User: A tryptophan in a loop marks the binding site on my target, a DUF5675 domain-containing protein from Prevotellaceae.

Target: MNIVIFRRRFTPWSVDGTLVINGVFFSGTVEHPKKYMAAGRYKVAPVPIRFQKKIEVEIKETEEEKEKNKEKGKKEEKKFKIEIVEEVRTMPAILQEKGRVSKTPVLRKPYIMPGFGPLALKYGSIVMGKSLKTGLVAYNEEKFQEFCDMISDALQEKEQVTLVIKDWGKDEIPKEYMIVLPNNNLNHTVQ

Starting minibinder: QNVDVDYLKEQLRTIKRKDEELFQLFMQLIRDGKIYFPIGEEGDDTYFIVDFDEDFFEELEND

Co-folded model of the target and the binder:
Amino acid sequence: MNIVIFRRRFTPWSVDGTLVINGVFFSGTVEHPKKYMAAGRYKVAPVPIRFQKKIEVEIKETEEEKEKNKEKGKKEEKKFKIEIVEEVRTMPAILQEKGRVSKTPVLRKPYIMPGFGPLALKYGSIVMGKSLKTGLVAYNEEKFQEFCDMISDALQEKEQVTLVIKDWGKDEIPKEYMIVLPNNNLNHTVQ
Amino acid sequence: QNVDVDYLKEQLRTIKRKDEELFQLFMQLIRDGKIYFPIGEEGDDTYFIVDFDEDFFEELEND
């Protein structure tokens, strides 16, 4: 499975690109404007990530509390407490090649993830979605899950999942990849 | 806690100067808890929704 990201625009707030799988357009991308990874070849593997969020949970009155408040003529009030819930999601992680020496420690792995834009991508992570404007993609959970399923299927067939990142102006980017359409077929475009 | 707030503010200020509508959209996405922030140590792949106080939003909107 061959994933290619063509970085087509560099701005002060985002790096915008096109993600292609096995020569076929798949989605747009957005990356961090300063902390994006170097262009090059990488391996991709699924990794479990913990997502934590605070939620409000209604505290229900006991029957004794309800009766006491009713006797006082008080109206029922909804009370809430803050709870932390955890969700584990499998995300495509971008791996450095084995045996390379980095002078800078990497505190976190870069991921390919769903989202809206370049906020909170300081670790070289890549957001994928439908490109709407510079720095903005439409969040699409179903498209992201399709991407993850393709990776899982490839790995089950003992195929490598490879990511190649190419920069505009350093690498030749075919003009058909510069047009982001949901249903683009690169084979039709080349014809 | 491990969120680089100064960096996030710089990103949002940069966006605001170029596209006010996009700035307001991202501010609303943060308020709505749609943007996750990495908070763990090295090797701890934990993401969190950060509830910023109103001073955070007011500072950026008044720039």

Reply: The structures and outcomes discussed here are computed predictions, unverified by experiment. Each design edits the baseline, meaning the best binder so far.

User: Binder loop residues Ile35 and Asp51 graze the target, the first at Leu119 and Ala120, the second at Lys54. Is I35N with D51L beneficial, detrimental, or neutral?

Reply: Strongly detrimental, by prediction. No reliable bound arrangement emerges. Swapping polar and nonpolar character may disturb these loops, but neither edit can be singled out. The start remains the baseline.

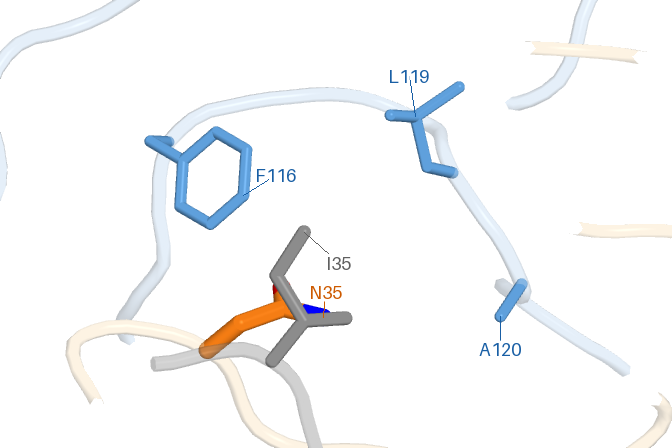
I35N near target Phe116, Leu119 and Ala120, with the old side chain gray, the new one orange and target residues blue. Throughout, dashed lines are the polar contacts of just the one model drawn; some don't hold up in repeat predictions, and the text doesn't count them.

User: Loop residue Asp4 has no steady partner, while Leu29 in helix 2 rests against target Phe116. What happens to affinity with D4T and L29F?

Reply: Predicted affinity falls sharply, so both are dropped. The binder's placement becomes uncertain. Phenylalanine might crowd Phe116, though D4T could also contribute.

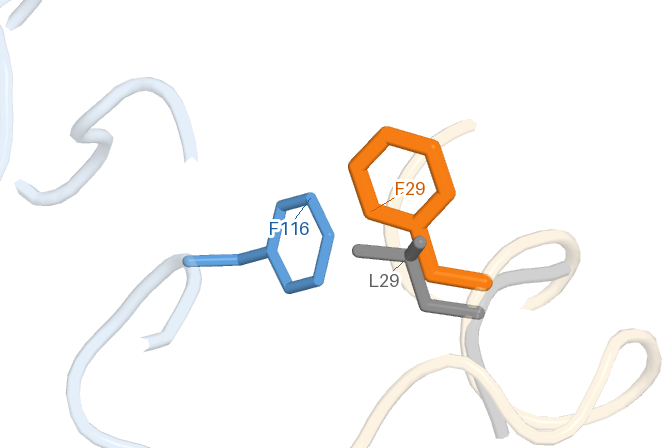
L29F beside target Phe116, superimposed on the earlier design's pose.

User: Leu25 in helix 2 touches target Leu136. With L25I, would the complex be more or less stable?

Reply: More stable in the model, making this the baseline. Ile25 still meets Leu136, and binder Phe26 gains target Pro118. Branching nearer the backbone may seat the helix better on this hydrophobic patch.

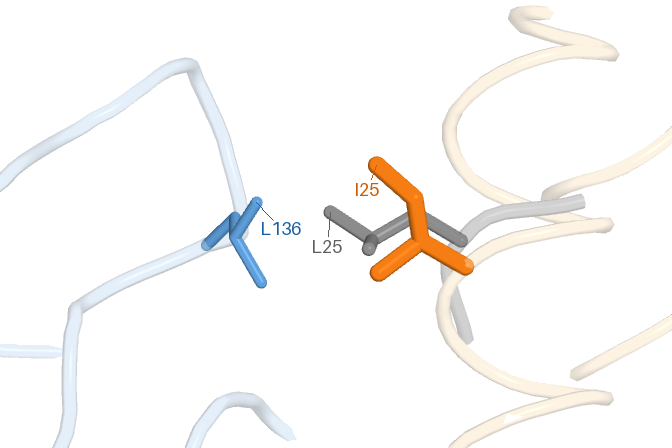
L25I beside target Leu136.

User: Leu8 in helix 1 contacts target Leu119, and Phe48 in the strand lies against target Gln52. Is L8V with F48G an upgrade or a downgrade?

Reply: A predicted upgrade, and both join the baseline. Val8 has no steady contact and Gly48 only brushes Gln52. However, binder Tyr7 gains a hydrogen bond to the target's Leu121 backbone, while binder Ile30 and Ile39 reach Leu119 and Gln52, respectively. Less bulk at one or both positions may let other residues settle closer.

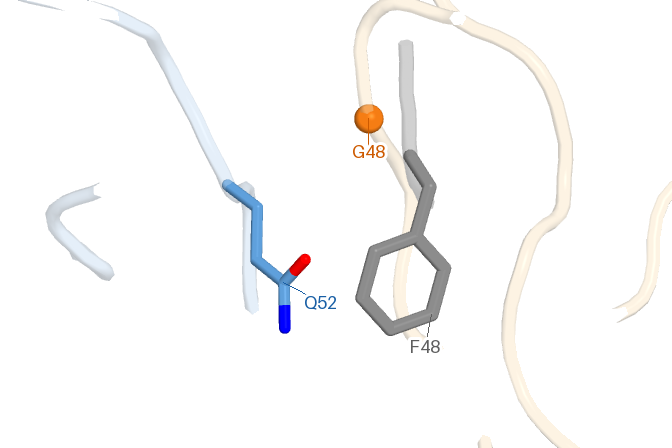
F48G beside target Gln52.

User: Loop residue Ile35 now lacks a steady partner. Would ordering I35M give me a better binder?

Reply: No, an equivalent one is expected, so the baseline stands. Met35 reaches target Leu119 and binder Ile49 meets target Lys54, but binder Ile30 loses Leu119 and binder Thr14 loses target Trp13. These changes appear to cancel.

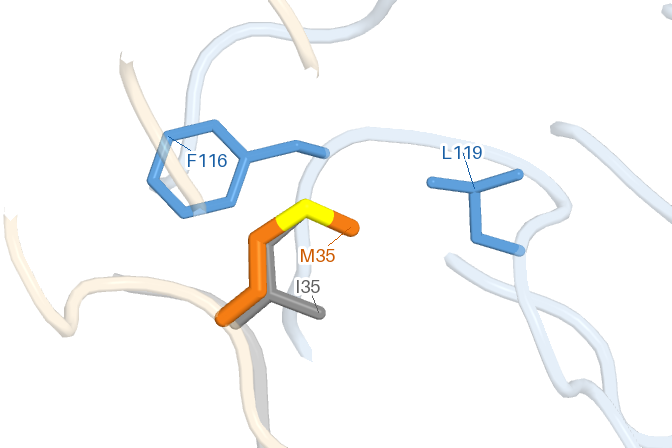
I35M near target Phe116 and Leu119.

User: Ile15 in helix 1 touches target Trp13, and Leu22 in helix 2 touches target Leu136. Which label fits I15V with L22S: beneficial, detrimental, or neutral?

Reply: Detrimental in the prediction, so neither stays. Val15 keeps Trp13, but Ser22 only skims target Lys133 and Thr134, and binder Phe26 loses target Phe116 and Pro118. Serine may be too small to cover Leu136, though its effect is not isolated.

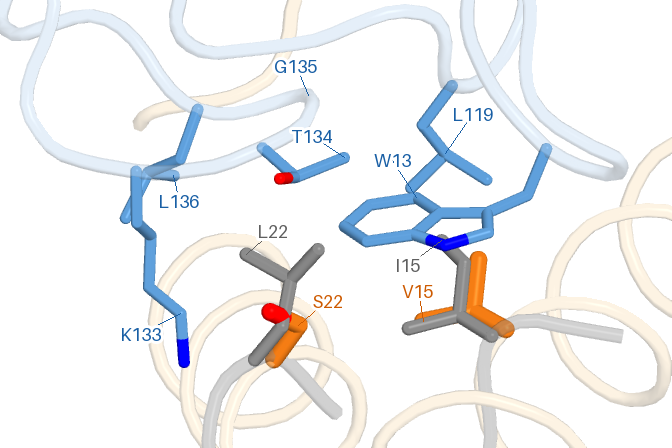
L22S and I15V among target Trp13, Lys133, Thr134 and Leu136.

User: Loop residue Ile39 leans on target Gln52. What does I39H do to affinity?

Reply: Modelled affinity falls, so isoleucine stays. His39 makes only glancing contact with target Gln52 and Arg108. A flat, polar ring probably fits here less well than a branched aliphatic group.

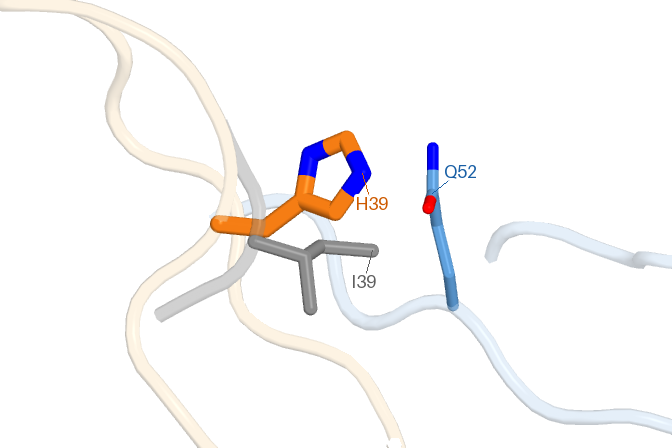
I39H beside target Gln52.

User: Loop residue Glu41 has no steady contact. Thr46 in the strand hydrogen-bonds to target Arg50 and lies against it and Gln52. Would E41D with T46S make the complex more or less stable?

Reply: About equally stable, as computed, and neither is kept. Ser46 retains only the packing against Arg50, while binder Ile49 picks up target Lys53, perhaps compensating.

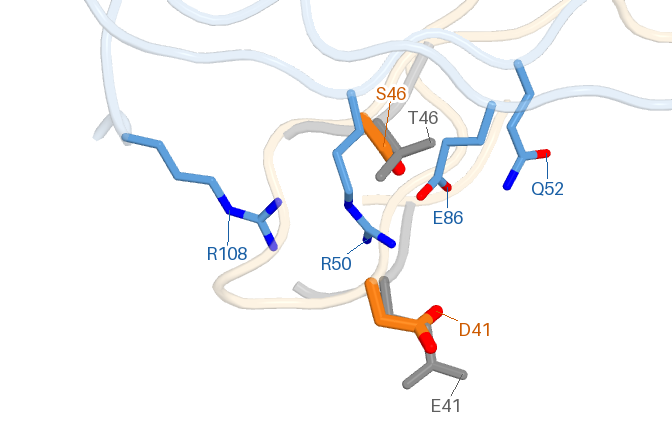
T46S and E41D near target Arg50, Gln52, Glu86 and Arg108.

User: Phe26 in helix 2 covers target Phe116, Gly117, Pro118, Leu119 and Leu136, and binder Ile39 meets target Gln52. Is F26N with I39V an upgrade or a downgrade?

Reply: Neither; a predicted sideways move that leaves the baseline alone. Asn26 grazes Leu119, Val39 grazes Gln52, and binder Tyr7 and Gln11 lose hydrogen bonds to the target backbone. The contacts do not explain why this is tolerated.

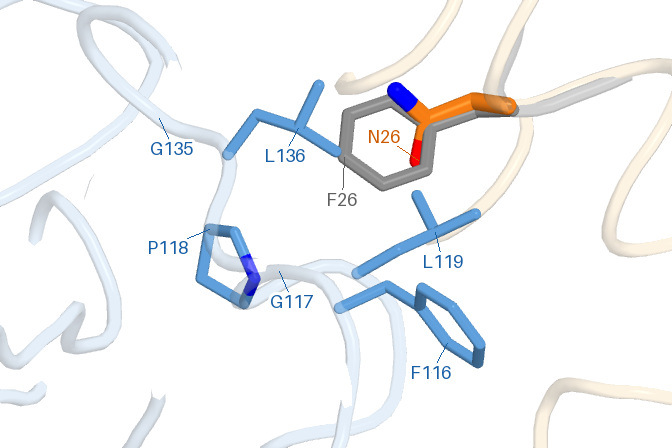
F26N among target Phe116, Pro118, Leu119 and Leu136.

User: In helix 1, Gln11 touches target Leu119 and hydrogen-bonds to the Pro118 and Ala120 backbone, while Ile15 meets target Trp13. Would Q11H with I15V be a better binder to order?

Reply: No, it is modelled as equivalent and set aside. His11 bonds to the Trp13 backbone and contacts target Pro33, Pro118 and Leu119. That may offset Val15 scarcely reaching Trp13 and binder Phe26 losing much of its packing.

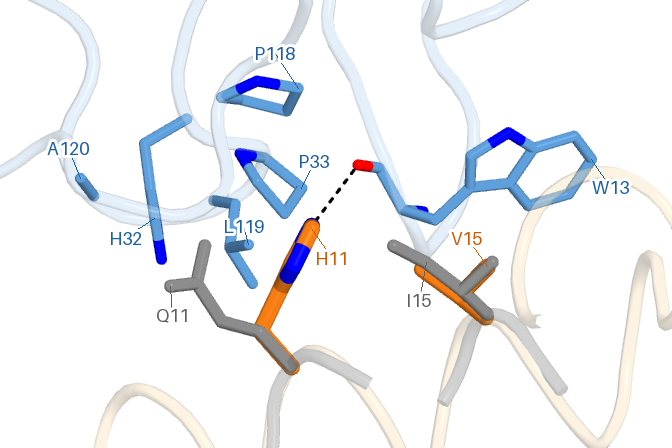
Q11H and I15V near target Trp13, Pro33, Pro118 and Leu119.

User: In the binder's loop, Ile39 contacts target Gln52 and Glu41 has no regular partner. Is I39S with E41D beneficial, detrimental, or neutral?

Reply: Predicted detrimental, so the baseline holds. Both new residues merely brush target Arg108. Since E41D is tolerated alongside T46S, losing isoleucine's packing on Gln52 is the likelier cause.

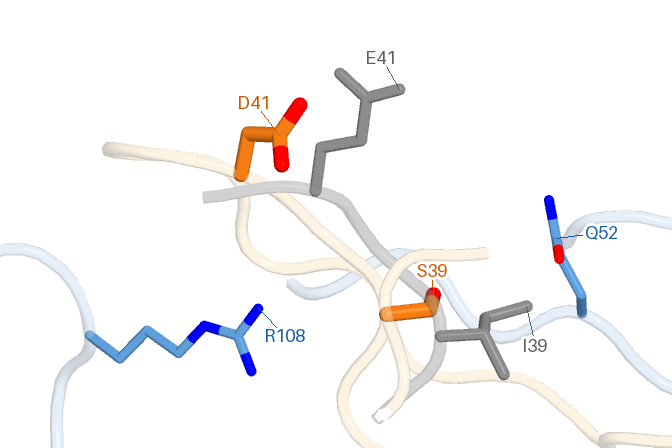
I39S and E41D near target Gln52 and Arg108.

User: Binder Leu22 touches target Leu136. Tyr47 in the strand rests on target Ile49, Phe51 and Met113, pairing backbones with Arg50 and Gln52. How does affinity respond to L22I with Y47W?

Reply: It is expected to fall, and both are dropped. Trp47 preserves the pairing but loses target Ile49, while Ile22 shifts from Leu136 to target Trp13 and Lys133. Binder Asp19 also loses its salt bridge to Lys133. Either edit could be spoiling a hydrophobic fit.

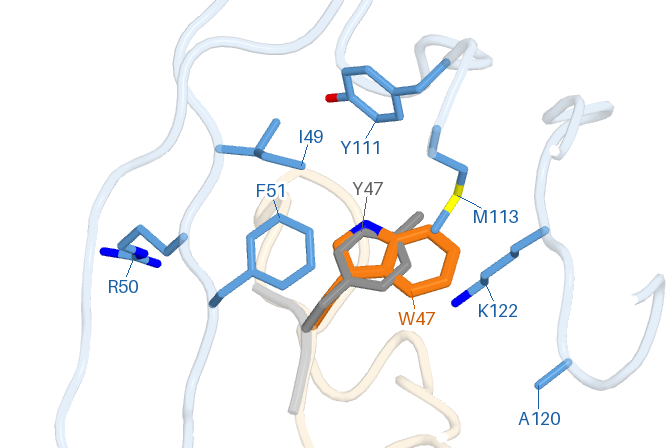
Y47W among target Ile49, Arg50, Phe51 and Met113.

User: Loop residues Asp19 and Asp51 form salt bridges with target Lys133 and Lys54, respectively. Is the complex more or less stable with D19N and D51E?

Reply: About equally stable in the model, with no change of baseline. Asn19 has no steady partner and Glu51 hardly reaches Lys54, while binder Leu22 gains target Trp13. These bridges may add little because water competes for the charges.

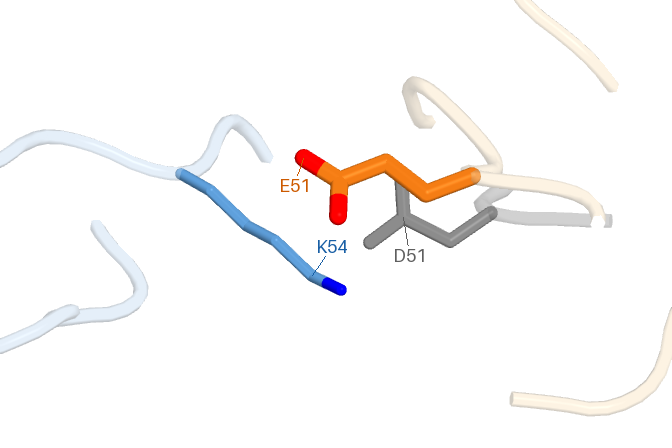
D51E beside target Lys54.

User: In helix 2, Leu22 and Phe26 share target Leu136, and Phe26 also spans the target loop from Phe116 to Leu119. Is L22Q with F26H an upgrade or a downgrade?

Reply: Neither, by prediction, so they are not carried forward. Gln22 keeps Leu136 and hydrogen-bonds to target Trp13 and the Thr134 backbone. His26 holds only Leu119, and binder Tyr7 switches partners. The new bonds may balance the lost packing.

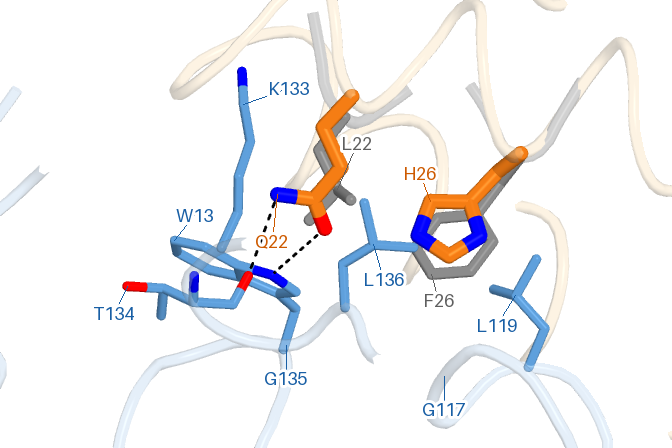
F26H and L22Q near target Trp13, Leu119, Thr134 and Leu136.

User: Tyr7 in helix 1 hydrogen-bonds to target His32 and the Leu121 backbone. Loop residue Asp45 bonds to target Tyr111 and the Arg50 backbone. Would ordering Y7D with D45I give me a better binder?

Reply: No, a computed equivalent, so the baseline stays. Asp7 bonds to His32 and forms a salt bridge with target Lys35. Ile45 keeps the backbone bond and trades Tyr111 for target Ile49 and Val106. Each position apparently accepts an alternative chemistry.

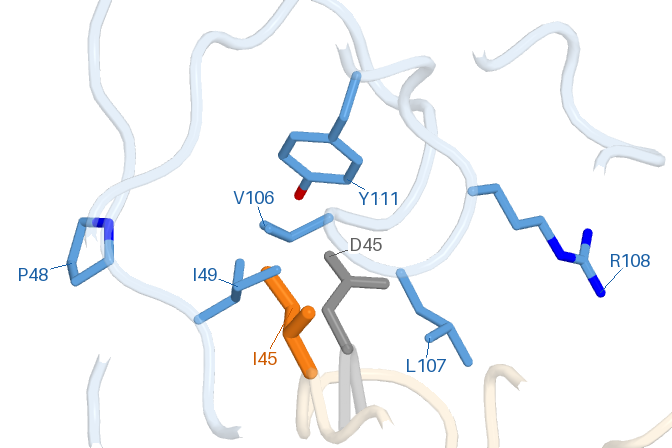
D45I near target Ile49, Val106 and Tyr111.

User: The binder's loop residue Lys34 lies against target Phe116. Choose a label for K34R: beneficial, detrimental, or neutral.

Reply: Neutral, as predicted, and lysine remains. Arg34 touches the same ring, suggesting that either long side chain serves.

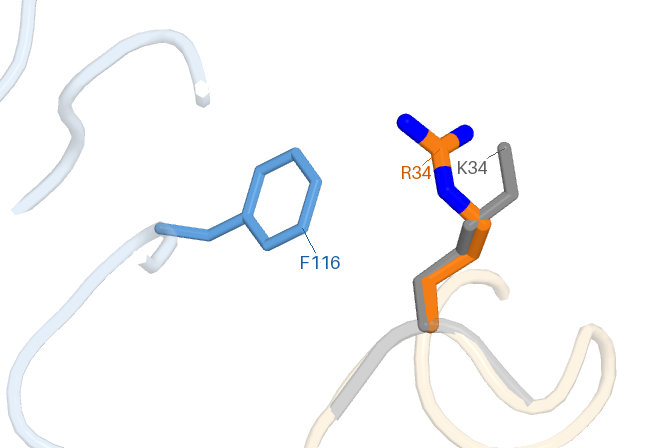
K34R beside target Phe116.

User: Leu12 in helix 1 contacts target Leu119, while loop residue Gly40 has no steady partner. What happens to affinity with L12V and G40W?

Reply: Predicted affinity drops steeply, and neither is kept. There is no trustworthy complex to inspect. Tryptophan might clash or block a turn that glycine allows, or valine might fall short of Leu119.

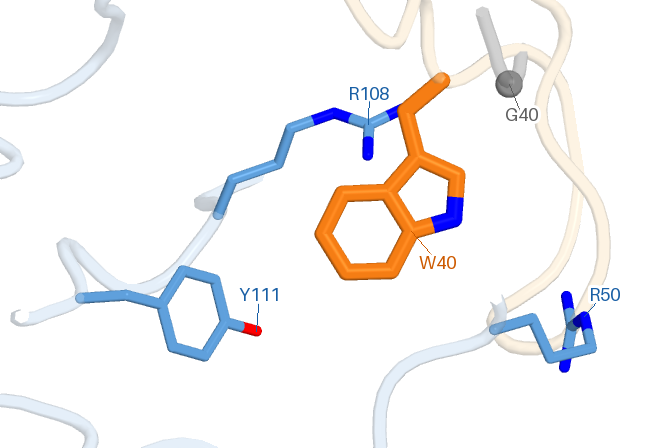
G40W near target Arg50, Arg108 and Tyr111, superimposed on the earlier design's pose.

User: Lys18 in helix 1 touches target Trp13, and loop residue Tyr36 touches target Phe51. Would K18Y with Y36I leave the complex more or less stable?

Reply: More stable, by prediction, and both enter the baseline. Tyr18 covers target Pro12 as well as Trp13, while Ile36 keeps Phe51. An aromatic ring plausibly suits the proline and tryptophan surface, though either edit could supply the gain.

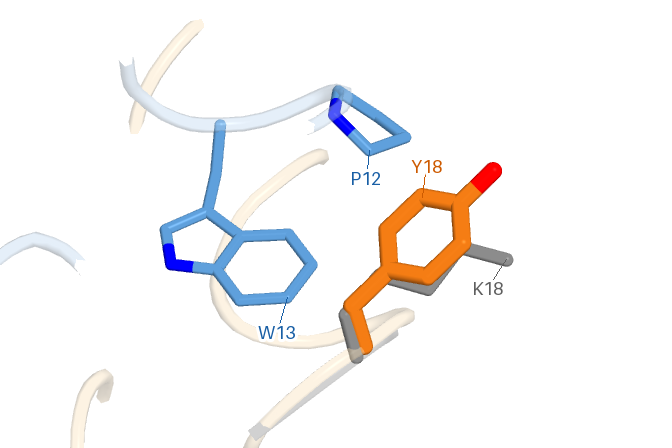
K18Y beside target Pro12 and Trp13.

User: Which design is best overall?

Reply: The one carrying L8V, K18Y, L25I, Y36I and F48G. It is predicted to bind far better than the start, with a confidently modelled interface.

Sequence: QNVDVDYVKEQLRTIKRYDEELFQIFMQLIRDGKIIFPIGEEGDDTYGIVDFDEDFFEELEND

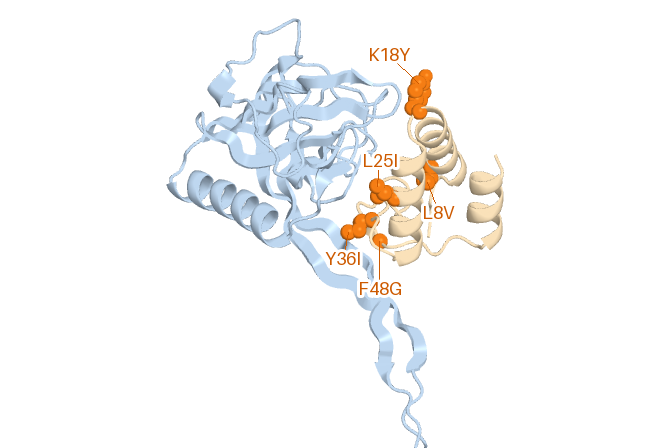
The final complex, with the target pale blue, the binder pale orange and side chains that differ from the start as orange spheres.

User: What does this target want from a binder?

Reply: The predictions favor hydrophobic cover for its loops and backbone pairing with its strand. In helix 1, binder Thr14, Ile15 and an aromatic Tyr18 cover target Pro12 and Trp13, while binder Tyr7 and Gln11 supply hydrogen bonds. Binder Leu12 and helix 2 residues Leu22, Ile25, Phe26, Leu29 and Ile30 cover the target's Phe116, Leu119 and Leu136 patch. Isoleucine beats leucine at 25, whereas 26 tolerates polar replacements in the pairs tried.

Along the target strand, binder Asp45 and Tyr47 pair with the Arg50 and Gln52 backbone, and branched aliphatic residues at 36 and 39 meet target Phe51 and Gln52. Smaller residues at binder positions 8 and 48 are favored together.

The predictions argue against histidine at 39, and probably serine at 39 or 22. They also disfavor designs with extra bulk at 29, 40 or 47, or with I35N and D51L, although each of those warnings rests on paired edits.